# Shaping a helical minibinder against an Acinetobacter DUF3828 protein

A phenylalanine on a β-strand was the landmark of this site on the DUF3828 domain-containing protein from Acinetobacter gerneri. Near it lay a loop of small residues and another bearing adjacent aspartates. All the structures and binding effects described here were predicted by computation, and none was measured.

Target sequence: MKKIFLGFAVVISSLSSHAAPNTCFKSSQDLVKTLYKNYPLNIDAKDISSQKPAILTQYFSKKLVDLLIKDQKCAAKIQGECNLGFNILSNAQDEPEDSQIKILQASPKVVTVKINFQPSAQFIDFVMQQQQECYLIDDIKYDDHDSLRKILSQK

Starting minibinder, 85 residues: SDAEDLAEFFALREIRKELARDLEEMYRVIGRGDPDLQNIKELLRQVANLVQDEDFESAEALLEEIAALVDAKRAENGIPPSPYR

Predicted complex (target, then binder):
Amino acid sequence: MKKIFLGFAVVISSLSSHAAPNTCFKSSQDLVKTLYKNYPLNIDAKDISSQKPAILTQYFSKKLVDLLIKDQKCAAKIQGECNLGFNILSNAQDEPEDSQIKILQASPKVVTVKINFQPSAQFIDFVMQQQQECYLIDDIKYDDHDSLRKILSQK
Amino acid sequence: SDAEDLAEFFALREIRKELARDLEEMYRVIGRGDPDLQNIKELLRQVANLVQDEDFESAEALLEEIAALVDAKRAENGIPPSPYR
Repeated sequence: MKKIFLGFAVVISSLSSHAAPNTCFKSSQDLVKTLYKNYPLNIDAKDISSQKPAILTQYFSKKLVDLLIKDQKCAAKIQGECNLGFNILSNAQDEPEDSQIKILQASPKVVTVKINFQPSAQFIDFVMQQQQECYLIDDIKYDDHDSLRKILSQK
Repeated sequence: SDAEDLAEFFALREIRKELARDLEEMYRVIGRGDPDLQNIKELLRQVANLVQDEDFESAEALLEEIAALVDAKRAENGIPPSPYR
């Protein structure tokens, strides 16, 4: 009587994609809270607008990321400022002092933030884009000049 | 009430934004170095502090003063009246 040993080695190929999942903010308010938590307004904090595409895509729409990267490349080429000469989260041209923020209103379309610091208070609107269930910032509106998207779209 | 204060905050904020748009137009026509335009910008910054302090009466009065300065400067330079006011 033959004993047949049939060992089939099943080779399970790894099908994992190399890309990490993007962060998905289910709330416009949570997106803005997390943004200021990770990029607080103090002297030691990094500037979000100078971050790599992989970080920017967590918070901003594709169109706004493309505009931010365009400005980064322009600034590197000329070794100076292109269209962006201020901190987009504070509207400050100098390093922000330690400042408190308060969310005044939050909706699926816009989140309004008040920032208390010298020389004056700032009021900032984050214009939201929703892709299915995930929120992203599509523009930032300031009270005293053009929006971020408009500024970054200049030649 | 808190709801009435928030409504007043947004109403005065819109007026301030309209005047800031008028100022940006004047910068394009007159130039950013003009001392009257620099003064208007500083007054608009002061409005933000009055609104933050909930001194809405003083904020409104200052906005009326700024509007008069903007209108006078536009007229002096042949810029049409503001479409926002």

In the starting model, binder helix 1 lay against that phenylalanine, target F123, and reached the acidic loop at D143 and D144. Helix 2 met the target loop running from P119 to A121. Each round mutated the best design so far, called the parent, and was judged against it.

## Round 1: F10→D

Binder F10, on helix 1, rested against the target's strand residues Q105 and T112 and was changed to aspartate. Relative to the parent, F10→D weakened the predicted association, and it was discarded. The variant could not be placed reliably on the target. Losing the broad ring probably removed useful packing that a short, charged side chain could not supply.

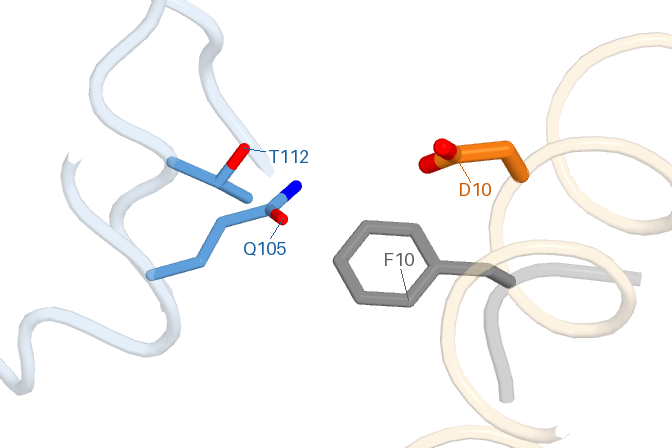
F10→D beside target Q105 and T112, with the old side chain in gray, the new one in orange and target residues in blue. In every panel, a dashed line is a polar contact in that particular model; the text counts only contacts that most of the models share.

## Round 2: R16→L

Leucine replaced binder R16, a helix 1 residue that formed a salt bridge with target D143. Computed affinity decreased, so arginine stayed. No dependable model of the complex emerged, but leucine cannot pair with a carboxylate, and the missing charge was a likely cause.

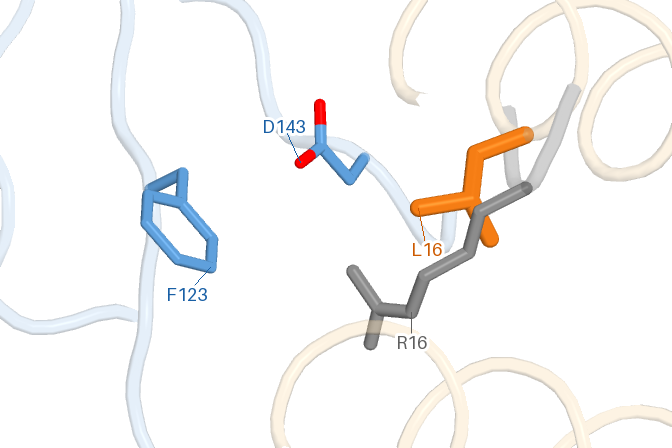
R16→L with target F123 and D143.

## Round 3: F10→L

This mutation put leucine in place of binder F10, whose ring covered target Q105 and T112. Carrying F10→L, the binder was expected to attach less firmly, and the parent was retained. The variant's position on the target was uncertain. Since leucine is also hydrophobic, the result suggested that the ring's size or flatness mattered.

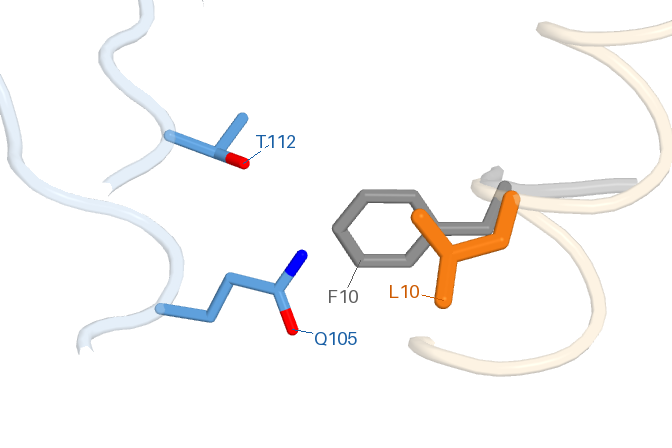
F10→L with target Q105 and T112.

## Round 4: N49→L

On helix 2, binder N49 hydrogen-bonded to the backbone of target P119 and A121 and leaned on S120. N49→L was predicted to be unfavorable for binding and was dropped. No trustworthy bound arrangement was found. Leucine is close to asparagine in size but lacks its amide, so it presumably left the loop's backbone without a polar partner.

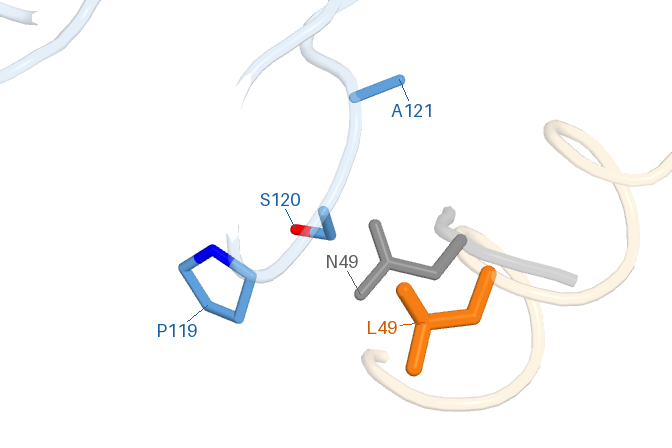
N49→L with target P119, S120 and A121.

## Round 5: F10→T

Threonine was substituted for binder F10, opposite target Q105 and T112. Modelled binding deteriorated, and phenylalanine remained. The new contacts could not be read with confidence. With charged, aliphatic and small polar replacements all falling short, the simplest inference was that this strand surface suited a large aromatic face.

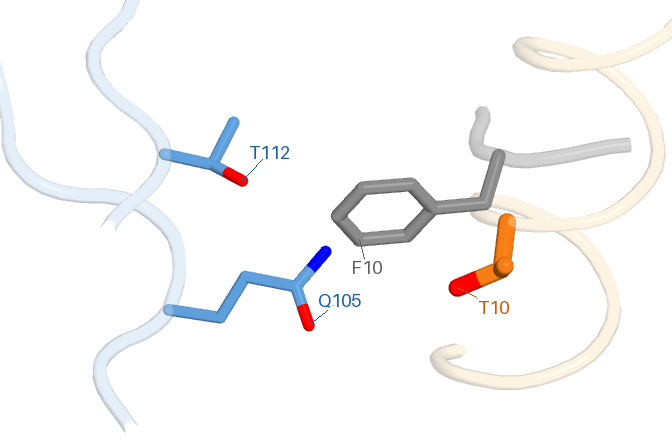
F10→T with target Q105 and T112.

## Round 6: L6→S and R13→V

Two helix 1 mutations came together, L6→S and R13→V. Binder L6 only grazed target L104, whereas R13 lay against F123 and D143 and formed salt bridges with D125 and D143. The predicted outcome for engagement of the target was a loss, and neither mutation was kept.

The variant had no convincing docked geometry. Arginine offers both a long stem for packing and a charged tip, which made its removal the more obvious suspect, but the two effects could not be separated.

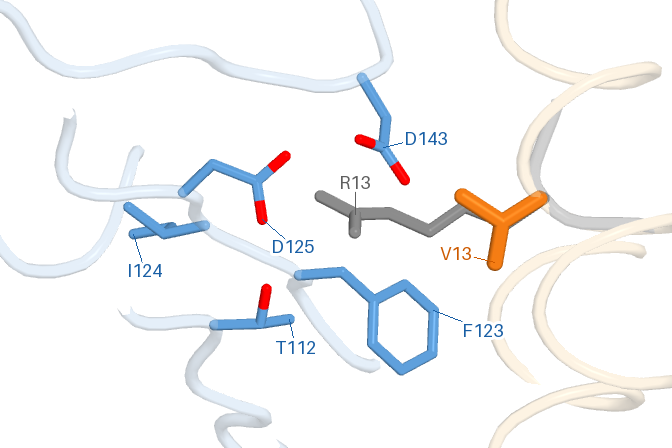
R13→V, with the variant laid onto the parent's pose, among target T112, F123, I124, D125 and D143.

## Round 7: E24→L

Binder E24, farther along helix 1, made only glancing contact with target D144 and H145. Compared with the parent, E24→L weakened the computed association and was set aside. The model gave no reliable placement, and the glutamate's sparse contacts did not explain the loss.

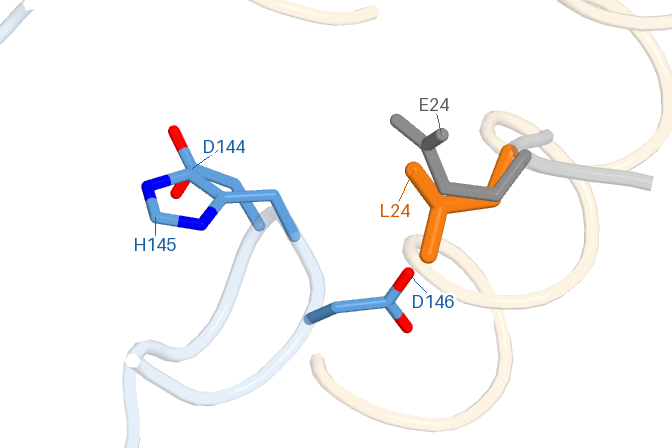
E24→L near target D144, H145 and D146.

## Round 8: A20→N

Binder A20, on helix 1, touched target D144 and was changed to asparagine. Predicted affinity increased greatly, and this variant became the parent.

N20 kept the contact with D144 and added a hydrogen bond to the backbone of target D143. Elsewhere, binder K41 gained a salt bridge with D144. The longer side chain apparently reached a part of the acidic loop that alanine could not, and may have helped seat the binder against it.

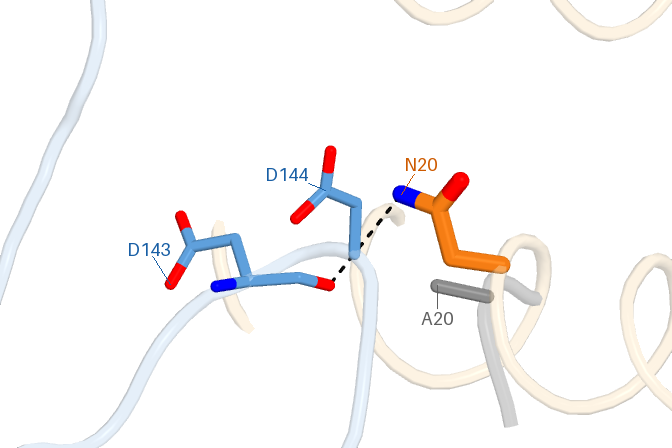
A20→N with target D143 and D144.

## Round 9: E24→R

In the new parent, binder E24 just brushed target D144, and E24→R reversed its charge. With this mutation the binder was expected to attach far less firmly, so glutamate stayed.

No credible complex was obtained, and the contacts offered no explanation. Taken with the leucine result, this hinted that glutamate served some purpose beyond direct contact, perhaps within the binder itself. A nearby acidic loop was no guarantee that a positive charge would help.

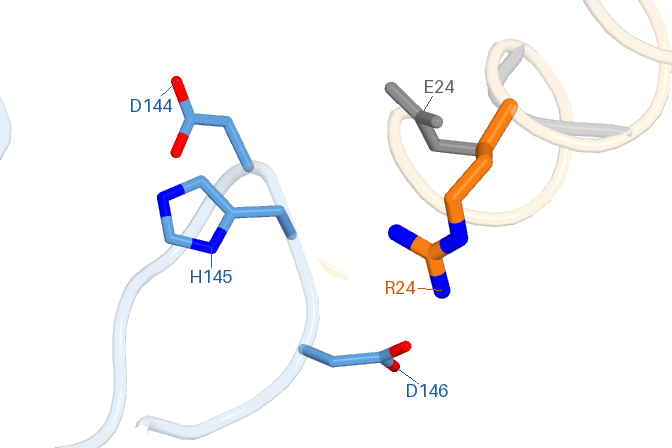
E24→R, with the variant laid onto the parent's pose, near target D144, H145 and D146.

## Round 10: R45→D

Binder R45, on helix 2, had initially rested on target P119 but in this parent only skimmed S120. R45→D was computed to be strongly favorable for binding and was carried forward alongside N20.

D45 sat more closely against S120. A short side chain may have fitted this loop better than a long, flexible one, or the reversed charge may have helped. The modest change in contact did not account for so large a gain.

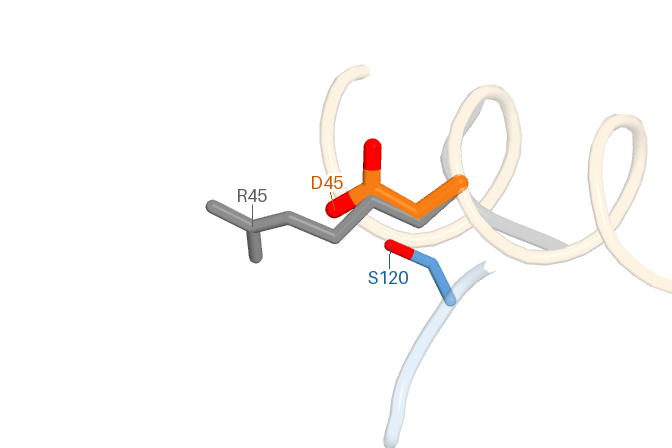
R45→D with target S120.

## Round 11: K41→R

Binder K41, on helix 2, formed a salt bridge with target D144 and was exchanged for arginine. Predicted binding remained comparable, and the parent kept its lysine. R41 made only marginal contact with D144. Because the salt bridge disappeared at no evident cost, it was probably a minor part of the interface.

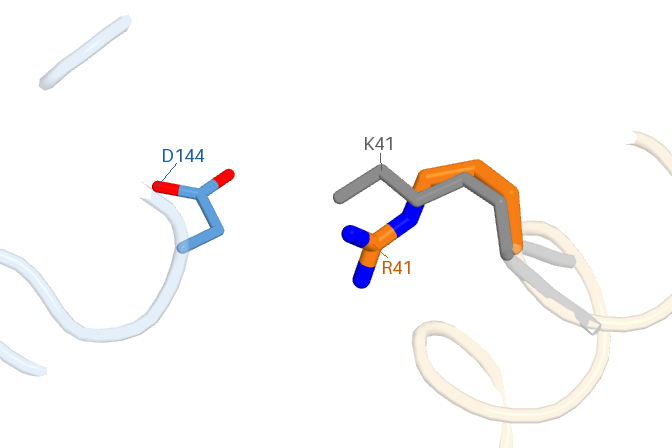
K41→R with target D144.

## Round 12: N20→V

Valine replaced binder N20, which hydrogen-bonded to the backbone of target D143 and lay against D144. The modelled result for target engagement was a loss, and asparagine was retained.

V20 still touched D144 but no longer engaged D143. The salt bridges from binder R16 to target D143 and from binder K41 to target D144 also vanished, as did the packing of binder A48 against target A121. Short, branched valine probably lacked the reach to hold the acidic loop, allowing the wider interface to shift.

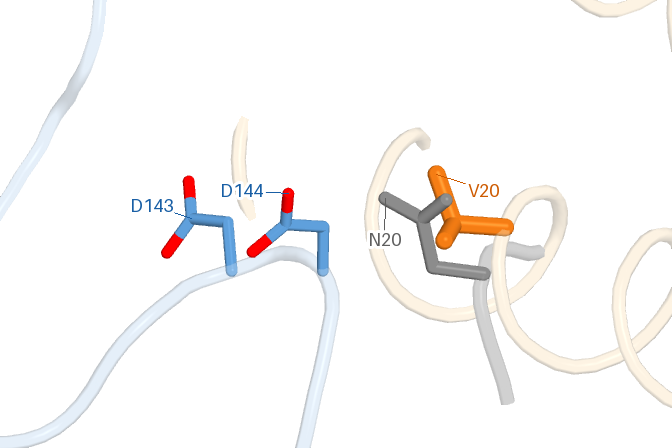
N20→V with target D143 and D144.

## Round 13: A48→K

Binder A48, on helix 2, was tucked against target A121 and F123. Relative to the parent, A48→K sharply weakened the predicted association and was rejected. The variant had no well-defined bound position. A space that suited a methyl group probably could not accommodate a long side chain.

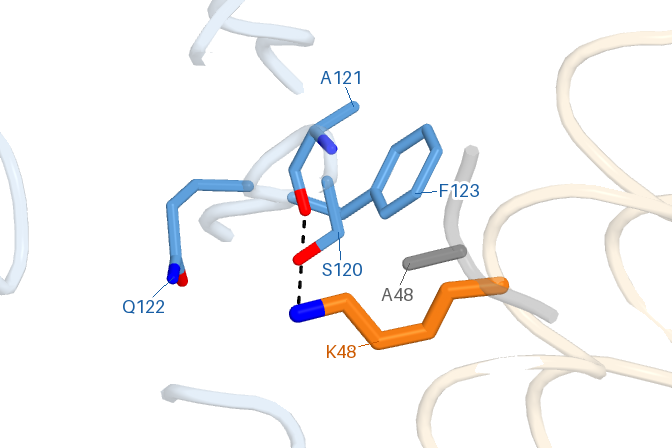
A48→K with target S120, A121, Q122 and F123.

## Round 14: Q52→A

Binder Q52, on helix 2, contacted target K114, N116, A121 and F123. Its side chain hydrogen-bonded to the backbone of target I115, and its own backbone bonded to K114. Following Q52→A, computed affinity increased, and the mutation joined N20 and D45 in the parent.

A52 preserved the backbone hydrogen bond and the packing against K114 and F123 while giving up the rest. Alanine favors helices and has no flexible polar side chain to immobilize and strip of water, so glutamine's extra contacts may have cost more than they returned.

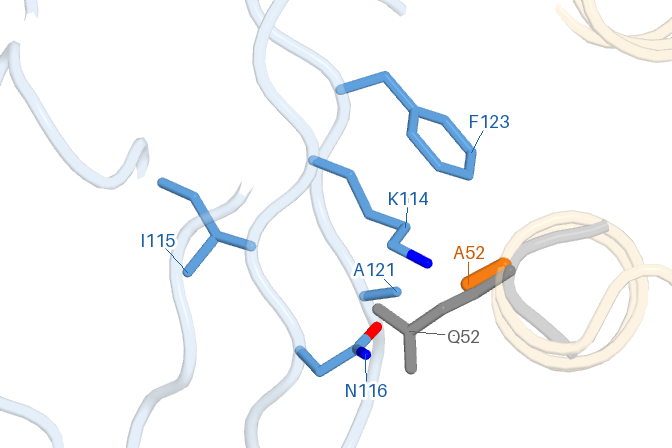
Q52→A with target K114, I115, N116, A121 and F123.

## Round 15: A48→H

Histidine replaced binder A48, which in this parent rested on target A121. Carrying A48→H, the binder was predicted to attach much less firmly, and alanine stayed.

H48 hydrogen-bonded to the backbone of A121 and pressed on target F123. Binder R16 gained a hydrogen bond to the backbone of target D143, and binder K17 gained salt bridges with target D125 and D143. However, binder R13 came away from F123, N20 lost its hydrogen bond to D143, and D45 left target S120. As with lysine, bulk was the likely problem: it seemed to displace the binder, and the new bonds did not compensate.

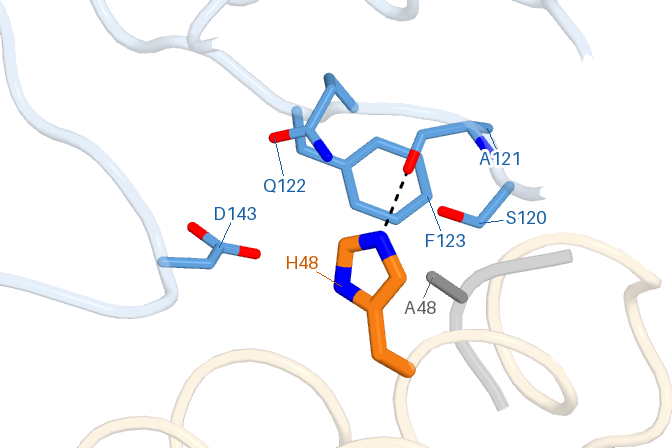
A48→H with target S120, A121, Q122, F123 and D143.

## Round 16: N20→F and V51→L

This round combined N20→F on helix 1 with V51→L on helix 2. Binder N20 bonded to the backbone of target D143 and touched D144, while binder V51 lay against target F123. The pair was predicted to be favorable for binding, and both mutations were kept.

F20 gave up the hydrogen bond but spread across D143 and D144, and L51 stayed on F123. Binder A48 regained contact with F123, while D45 lost its packing against target S120. The ring may have spanned the acidic loop in place of asparagine, and leucine may have fitted better beside F123, but neither mutation was tested alone.

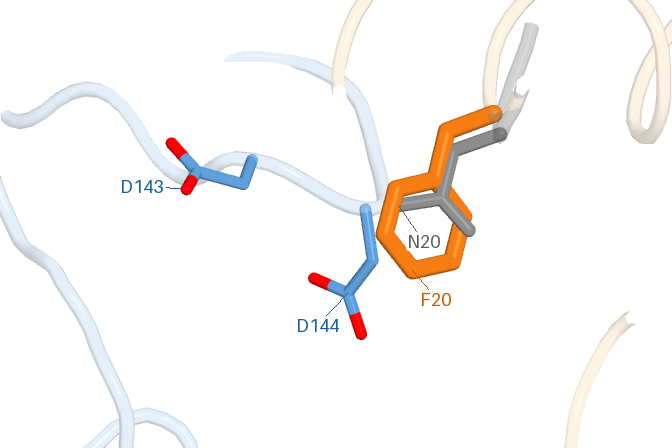
N20→F with target D143 and D144.

## The best design

The best design overall came from round 16 and differed from the start by A20→F, R45→D, V51→L and Q52→A. Its predicted binding was far better than that of the starting design, and its interface was modelled with confidence.

Final sequence: SDAEDLAEFFALREIRKELFRDLEEMYRVIGRGDPDLQNIKELLDQVANLLADEDFESAEALLEEIAALVDAKRAENGIPPSPYR

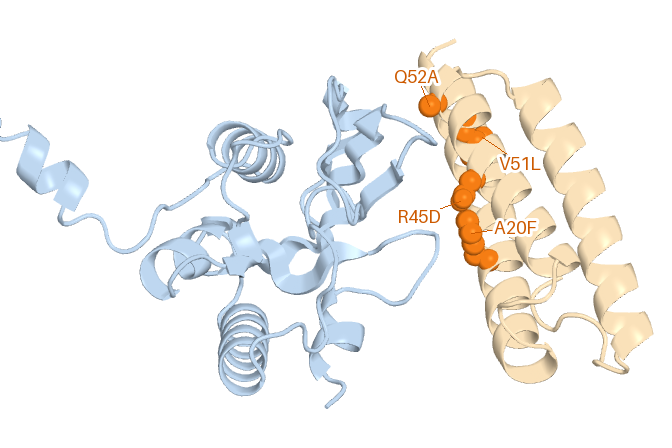
The whole final complex, with the target in pale blue, the binder in pale orange and the side chains that differ from the start as orange spheres.

## What this target wants from a binder

On helix 1, the predictions favored an aromatic ring at binder position 10, over target Q105 and T112, and arginine at 16, paired with target D143. Binder R13 linked target F123, D125 and D143, although it was only ever changed together with L6. Position 20 did best with a side chain that reached D143 as well as D144: asparagine, or phenylalanine when accompanied by L51.

On helix 2, they favored aspartate over arginine at 45, asparagine at 49 to bond with the target loop's backbone, and alanine at 48 and 52. Those alanines joined binder F9, R13 and L51 in enclosing target F123. Position 41 accepted lysine or arginine.

The predictions argued most strongly against bulk at binder position 48 and arginine at 24, where glutamate also outperformed leucine. They likewise disfavored valine at 20 and the removal of the ring at 10, the charge at 16 or the amide at 49. Overall, they appeared to reward a close fit around target F123 and a hold on the acidic loop more than the mere addition of contacts.